The target is a DUF86 domain-containing protein from the Patescibacteria group.

Target sequence: MSIPSFNPKKNYLVYITDIIEAIDLIDIYCKGVSEERFSQDIQLQDSVIRRFQIIGEAAGHIPDELRKEFPNIPWKKIVAQRNLIIHDYATVRSGEVWMVIQKDLPVLKPQLIVVKEYLQKQ

Starting minibinder sequence: SLRSFYDADSPDEIAAIDVDELTPEDFSWFVLELLIALFAGGTRAEQDAYFSVYRRYRAKVDQ

This is the structural model for those sequences.
Amino acid sequence: MSIPSFNPKKNYLVYITDIIEAIDLIDIYCKGVSEERFSQDIQLQDSVIRRFQIIGEAAGHIPDELRKEFPNIPWKKIVAQRNLIIHDYATVRSGEVWMVIQKDLPVLKPQLIVVKEYLQKQ
Amino acid sequence: SLRSFYDADSPDEIAAIDVDELTPEDFSWFVLELLIALFAGGTRAEQDAYFSVYRRYRAKVDQ
């Protein structure tokens, strides 16, 4: 019989922790930053986008079995696709990046912490 | 519904997600799916579909 999907080779705690740490770094990068300054600061935008890349890559490893333990979280099947090229930043508008930072990440992070605490107790 | 959000796989299915049924918590997980599509292997059509849903949700909730 197969082992539960949580096993050392998958190490889902590492992936969840990577997501949370990337969110925390974005908070640090944007501390005291106005929307206007963010829209004009390409280096800051690139730094945030790099954290978004880490979040997306780590989240792509979260398996269906973890979803069963948190049925209210709308997990997706992990689909391994190689995307060799970081998508063009011009299609990701700085205003939308800003909204994700301000509106969505603060709601997501507490939920990720619950998942992390569950995994730590396994 | 939350189940149909989970099961949307094609660009057309993604674009059809009904944002009126989503809580902010459900939507924060949708944003995670958007980031996966942008950075971990989504097609441009999927990315466009995810952004169309994101914009509809923001326009509705942030008013």
């Amino acid at each position: 019989m197969s082992i539960p999907s949580f096993n050392p080779k998958k190490n889902y705690l590492v992936y969840i922790t990577d997501i949370i740490e990337a969110i925390d770094l974005i908070d640090i990068y944007c501390k005291g930053v106005s929307e206007e300054r963010f829209s004009q600061d390409i280096q800051l935008q690139d730094s945030v986008i790099r954290r978004f890349q880490i979040i997306g890559e780590a989240a792509g490893h979260i398996p269906d079995e973890l979803r069963k333990e948190f049925p209210n979280i709308p997990w997706k099947k992990i689909v391994a696709q190689r995307n060799l090229i970081i998508h063009d930043y011009a299609t990701v508008r700085s205003g939308e990046v800003w909204m994700v930072i301000q509106k969505d990440l603060p709601v997501l992070k507490p939920q990720l912490i619950v998942v992390k605490e569950y995994l730590q107790k396994q | 519904s939350l189940r149909s959000f989970y099961d949307a796989d094609s660009p057309d299915e993604i674009a059809a997600i009904d944002v009126d049924e989503l809580t902010p918590e459900d939507f924060s997980w949708f944003v995670l799916e958007l980031l996966i599509a942008l950075f971990a292997g989504g097609t441009r059509a999927e990315q466009d579909a995810y952004f169309s849903v994101y914009r509809r949700y923001r326009a509705k909730v942030d008013q």

Every structure and outcome here is a computed prediction, and none comes from a measurement.

## Variant 1: Glu33→Leu

What happens when a glutamate in the binder's third helix becomes a leucine?

Prediction: With Glu33→Leu, computed binding goes up. The glutamate lies against the target's Lys76 and hydrogen-bonds to its backbone. Leucine instead meets target Pro74, Lys77 and Ile78, while binder Ala8 gains a backbone hydrogen bond to Lys77 and binder Ile36 reaches target Gln81. An uncharged residue may suit the nonpolar surface around Pro74 and Ile78 better than a carboxylate does. This variant becomes the parent, the best design so far and the base for further edits.

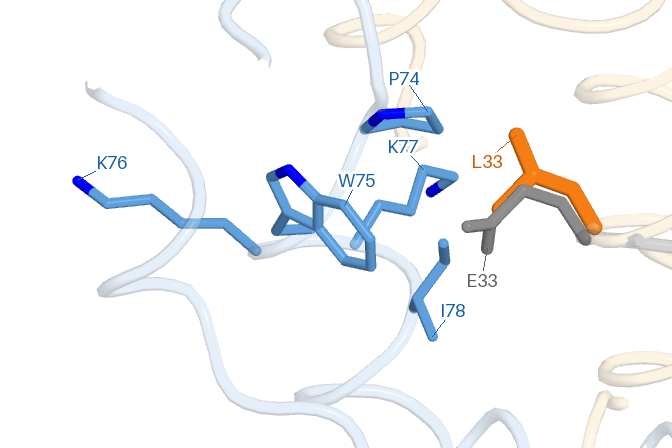
Glu33→Leu beside target Pro74 through Ile78, with the old side chain gray, the new one orange and target residues blue. Here and below, any dashes link polar atoms that lie close in one sampled model; a bond that most other predictions lack is treated as absent in the text.

## Variant 2: Trp29→Tyr and Phe39→Asn

What if two aromatics on helix 3 become smaller and more polar?

Prediction: Together, Trp29→Tyr and Phe39→Asn send computed binding sharply down. In the parent, Trp29 nestles among target Ile73, Pro74, Leu108 and Leu112 and hydrogen-bonds to Gln111, while Phe39 covers target Ile49, Phe52 and Gln53. The edited binder cannot be placed reliably on the target. Lost hydrophobic burial is a likely cause, though neither edit can be blamed alone.

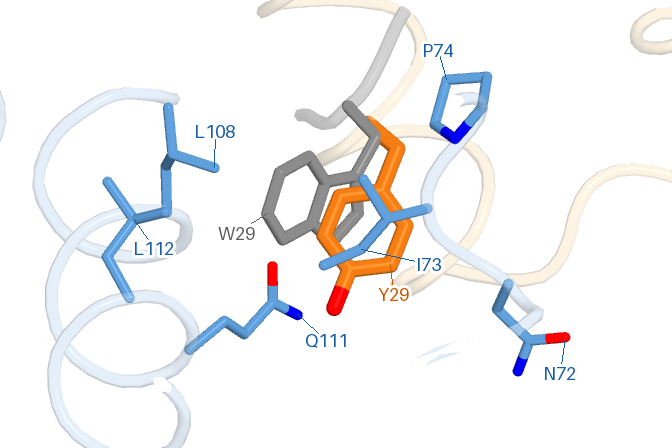
Trp29→Tyr among target Ile73, Pro74, Leu108, Gln111 and Leu112.

## Variant 3: Ser28→Thr

How much does an extra methyl group matter on helix 3?

Prediction: Ser28→Thr is predicted to impair binding severely. Serine sits against target Val107 and Leu108 and hydrogen-bonds to Gln111. Threonine keeps these neighbors but loses the bond. Nearby, binder Glu25 lets go of target Val107 and Gln111, and binder Phe27 leaves target Asp104, although some contacts appear elsewhere. The branched side chain may be too bulky to adopt serine's bonding geometry.

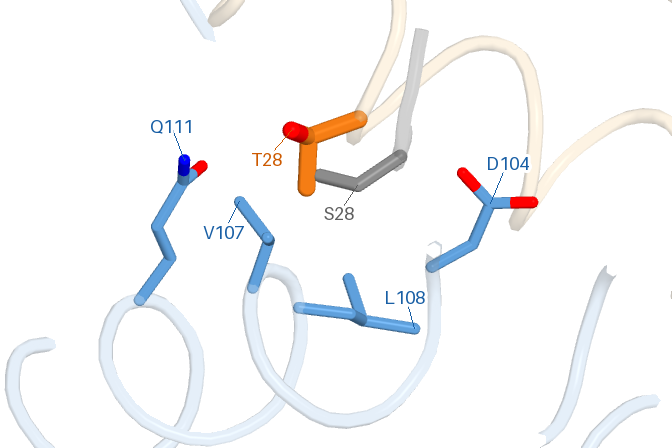
Ser28→Thr with target Asp104, Val107, Leu108 and Gln111.

## Variant 4: Gln47→Asp

What does a short acidic side chain do at position 47, in the binder's fourth helix?

Prediction: Computed binding goes down with Gln47→Asp. Glutamine reaches a target loop, resting on Tyr89 and hydrogen-bonding to the backbone of Ala90. Aspartate makes no lasting contact with the target, and binder Leu35 also loses touch with target Ile55.

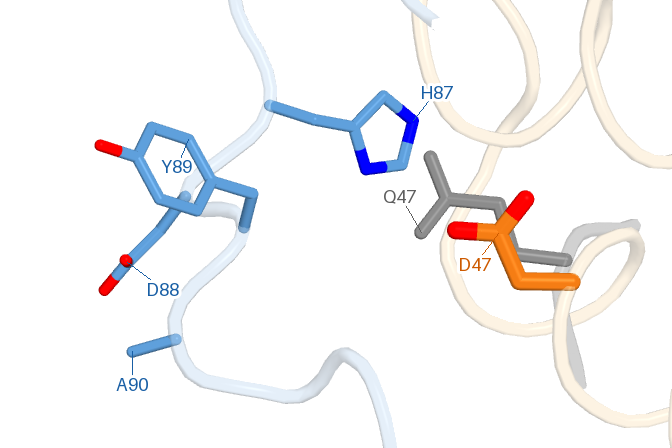
Gln47→Asp near target His87, Asp88, Tyr89 and Ala90.

## Variant 5: Gln47→Met

How does methionine fare at the same position?

Prediction: Gln47→Met leaves computed binding about the same. Methionine also gives up the contacts with target Tyr89 and Ala90, so these appear dispensable. Elsewhere, binder Ala8 switches its backbone hydrogen bond from target Lys77 to Lys76, and binder Asp9 forms a salt bridge with Lys76. Those shifts may compensate, or aspartate's penalty may have come from its charge. The parent keeps Gln47.

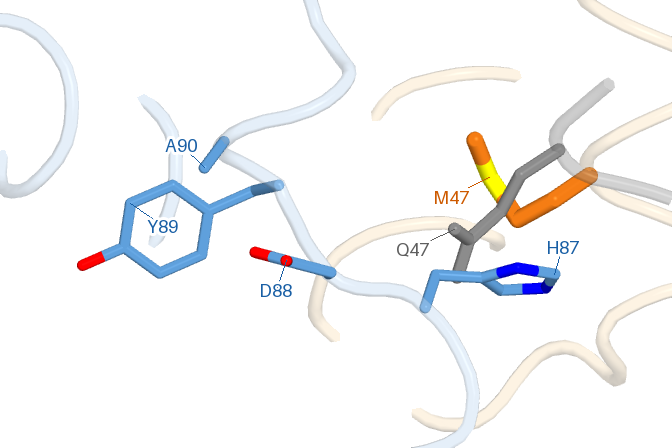
Gln47→Met near target His87, Asp88, Tyr89 and Ala90.

## Variant 6: Leu32→Gly and Leu38→Glu

What follows when two helix 3 leucines become glycine and glutamate?

Prediction: Leu32→Gly with Leu38→Glu is predicted to impair binding greatly. The parent's Leu32 sits against target Ala59 and Leu108, and its Leu38 against target Val92. No trustworthy bound arrangement emerges for the variant. Glycine removes a packing side chain and can loosen a helix, while glutamate brings charge to a nonpolar contact. Either or both could be responsible.

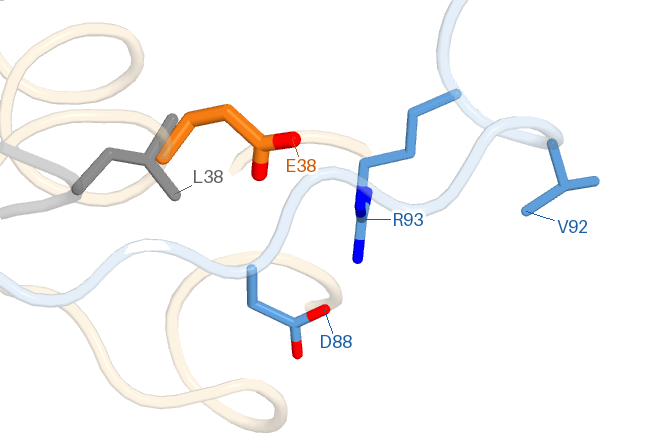
Leu38→Glu with target Asp88, Val92 and Arg93.

## Variant 7: Gly42→Val

What if the glycine in the loop between binder helices 3 and 4 gains a side chain?

Prediction: Gly42→Val brings computed binding down. Glycine only brushes target Leu84 and His87, and valine only brushes Leu84. The larger change is at binder Phe39, which leaves target Ile49 and Phe52 and picks up Glu57. Valine allows fewer backbone shapes than glycine, so it may reshape the turn and pull that ring off its hydrophobic patch.

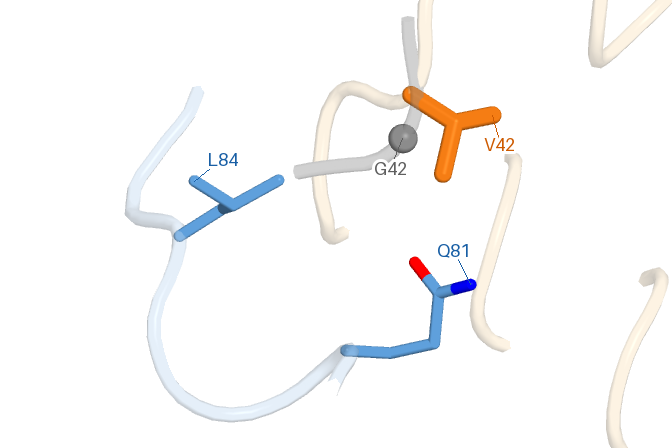
Gly42→Val with target Gln81 and Leu84.

## Variant 8: Thr43→Ser

Does removing a methyl group from the next loop residue make a difference?

Prediction: Computed binding is essentially unchanged by Thr43→Ser. Threonine grazes target His87, and serine grazes target Ile86. Swapping small hydroxyl side chains at the fringe of the interface seems to matter little, and the edit is not kept.

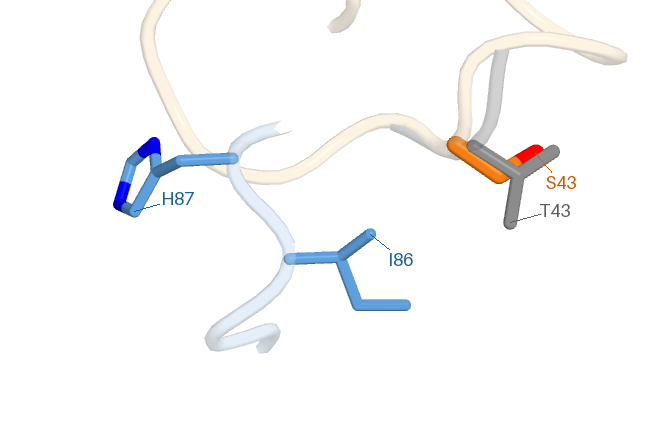
Thr43→Ser beside target Ile86 and His87.

## Variant 9: Ala40→Leu and Tyr54→Lys

What comes of pairing a larger residue on helix 3 with a lysine on helix 4?

Prediction: Computed binding goes far down with Ala40→Leu and Tyr54→Lys. In the parent, Ala40 lightly touches target Gly56, Gln81, Arg82 and Leu84. Binder Tyr54 rests on target Val100 and hydrogen-bonds to its backbone and to Asp104. The variant's position on the target is too uncertain to assign contacts. Leucine may crowd its site, and lysine lacks tyrosine's ring and hydroxyl, but the effects cannot be separated.

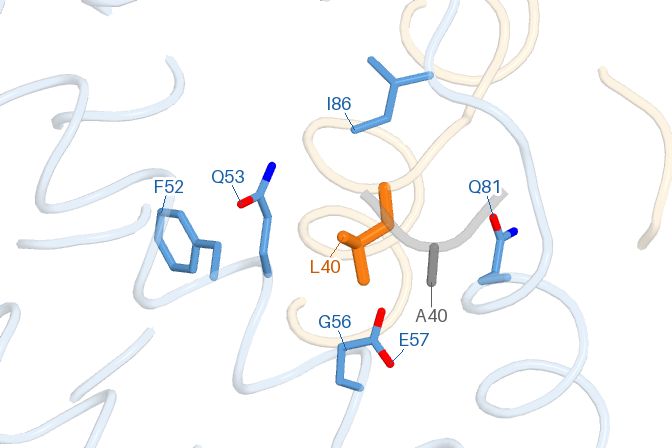
Ala40→Leu among target Phe52, Gln53, Gly56, Glu57, Gln81 and Ile86.

## Variant 10: Phe27→Lys and Leu38→Phe

What if helix 3 trades one ring for a lysine and gains another farther along?

Prediction: The combination of Phe27→Lys and Leu38→Phe is predicted to impair binding heavily. The original residues contact target Asp104 and Val92, respectively. Lysine could in principle pair with the aspartate, and phenylalanine remains hydrophobic, yet no dependable complex results. With no new contacts to inspect, the cause stays open.

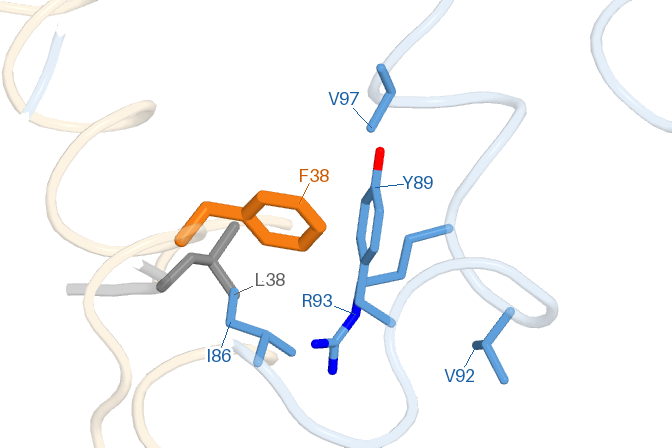
Leu38→Phe with target Ile86, Tyr89, Val92, Arg93 and Val97.

## Variant 11: Val31→Ile

How does a slightly longer branched side chain do in helix 3?

Prediction: With Val31→Ile, computed binding goes down. Both residues contact target Val100 and Asp104. Binder Glu25 loses target Val107, while binder Arg44 gains a salt bridge to target Asp88. The site may simply be sized for valine, but the contacts do not clearly explain the decline.

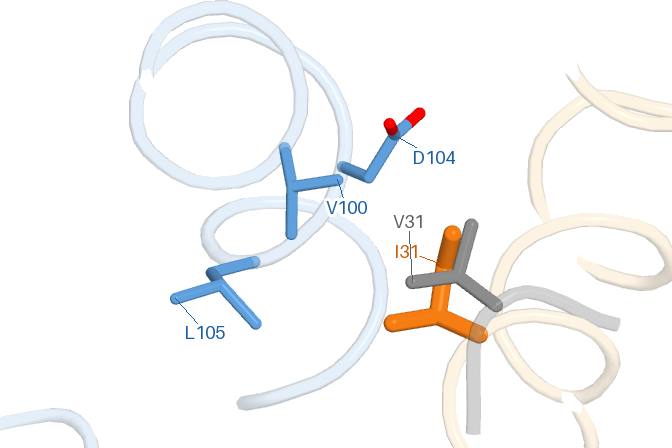
Val31→Ile beside target Val100, Asp104 and Leu105.

## Variant 12: Tyr54→His

What does a smaller polar ring do at position 54 on helix 4?

Prediction: Tyr54→His is predicted to impair binding. Histidine keeps the hydrogen bond to target Asp104 and touches Met99 and Val100, but loses tyrosine's bond to the Val100 backbone, probably for lack of reach. Binder Val31 also parts from Val100. A new salt bridge between binder Asp48 and target Arg93 apparently does not make up the difference.

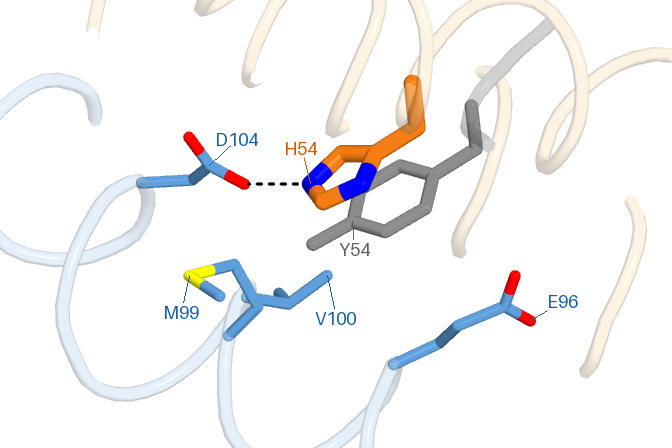
Tyr54→His with target Glu96, Met99, Val100 and Asp104.

## Variant 13: Glu46→Phe and Gln47→Thr

What happens when neighbors on helix 4 become phenylalanine and threonine?

Prediction: Glu46→Phe plus Gln47→Thr takes computed binding down. The parent's Glu46 skims target Leu84, and its Gln47 engages target Tyr89 and Ala90. Neither replacement finds a stable partner. Binder Glu25 also loses target Val107, and binder Leu35 loses target Ile55. Since methionine is tolerated at 47, glutamine's missing contacts are probably not the whole explanation.

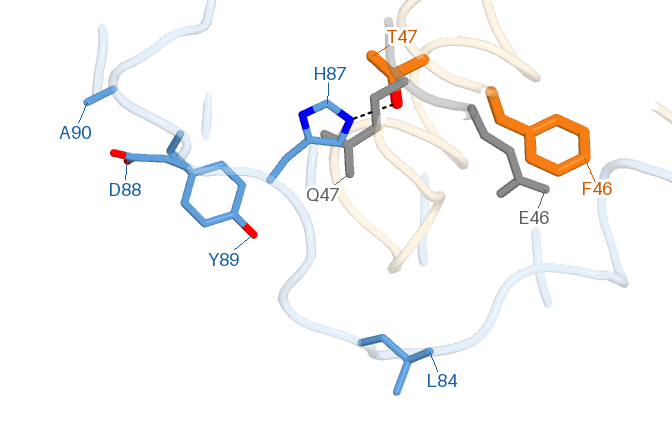
Glu46→Phe and Gln47→Thr near target Leu84 and His87 through Ala90.

## Variant 14: Tyr6→Ala and Phe51→Leu

What if aromatics on binder helices 1 and 4 become smaller nonpolar residues?

Prediction: Tyr6→Ala with Phe51→Leu is predicted to improve binding. Tyrosine lies across target Asn72, Ile73 and Pro74, whereas alanine just grazes Pro74 and Lys77. Phenylalanine presses on target Ala90, Val92 and Glu96, which leucine touches only lightly. Binder Ala40 gains target Gly56, while binder Phe27 and Leu35 lose contacts.

Lighter contact does not itself explain a gain. Less bulk may let the binder settle differently, but neither edit is tested alone. Both join Leu33 in the new parent.

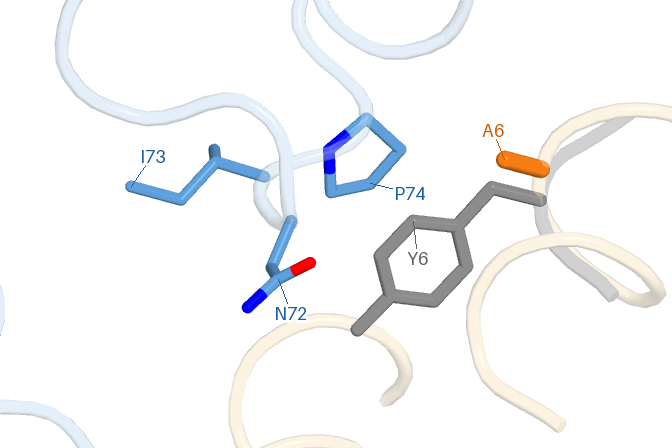
Tyr6→Ala beside target Asn72, Ile73 and Pro74.

## Variant 15: Leu2→Ala

What is the effect of trimming a leucine near the start of helix 1?

Prediction: Computed binding holds roughly level with Leu2→Ala. Leucine's contact with target Asn72 disappears, alanine finds no substitute, and binder Phe27 regains target Asp104. The leucine contact seems to contribute little. The parent stays as it is.

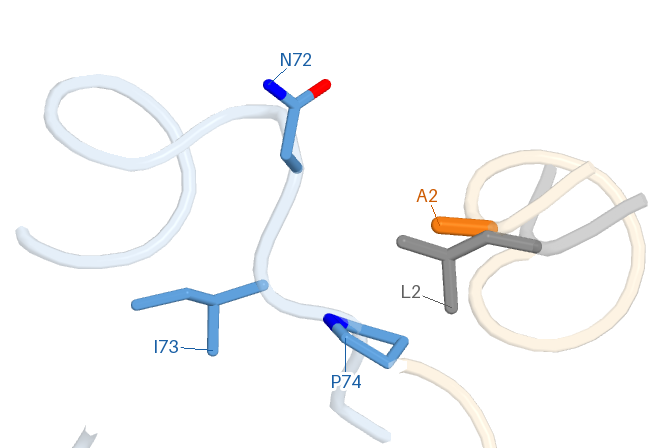
Leu2→Ala near target Asn72, Ile73 and Pro74.

## Variant 16: Ser10→Thr and Leu33→Gly

What if a binder loop serine becomes threonine while position 33 becomes glycine?

Prediction: Computed binding goes up with Ser10→Thr and Leu33→Gly. Neither residue at position 10 engages the target consistently. Leucine rests on target Pro74, Lys77 and Ile78, while glycine only skims Pro74 and Lys77. Meanwhile, binder Asp26 gains a hydrogen bond to target Asn72, binder Trp29 reaches target Asn72 and Val115, and binder Ile36 loses Ile78.

Removing the side chain may let helix 3 seat Trp29 more fully. If so, leucine's earlier advantage may owe more to removing glutamate than to its own packing. A contribution from Thr10 cannot be excluded, and both edits are kept.

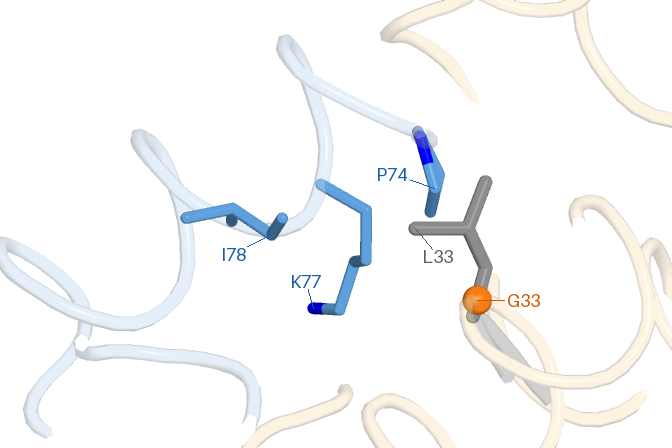
Leu33→Gly with target Pro74, Lys77 and Ile78.

## What this target wants

The best design overall is variant 16: SLRSFADADTPDEIAAIDVDELTPEDFSWFVLGLLIALFAGGTRAEQDAYLSVYRRYRAKVDQ

It carries Tyr6→Ala, Ser10→Thr, Glu33→Gly (by way of leucine) and Phe51→Leu, and its predicted binding is far better than that of the starting design, with a confidently modelled interface.

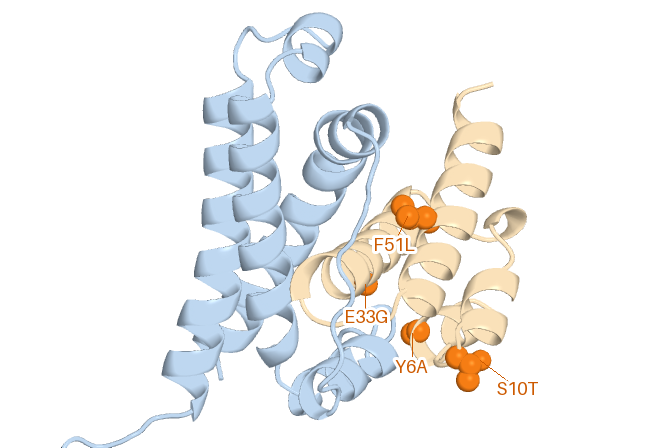
The whole final complex, with the target pale blue, the binder pale orange and side chains that differ from the start as orange spheres.

The predictions favor a largely hydrophobic face on binder helix 3. Trp29 sits among target Ile73, Pro74, Leu108 and Leu112, Leu32 meets target Ala59, Leu38 meets target Val92, and Phe39 covers target Ile49 and Phe52. These binder positions are only edited in pairs, so their individual importance is inferred. Single edits give firmer support to a small hydrogen-bonding serine at 28 facing target Gln111, a compact valine at 31, a flexible glycine at 42, and a tyrosine at 54 long enough to bond with both the target's Val100 backbone and Asp104.

The predictions also favor less bulk at binder positions 6 and 51 taken together, and an uncharged residue at 33, with glycine alongside Thr10 doing best. Positions 2 and 43 tolerate the smaller residues tried. The changes they disfavor are added bulk at 28, 31 or 42, a shorter ring at 54, aspartate at 47, and combinations that put polar or charged side chains in place of helix 3's hydrophobic contacts.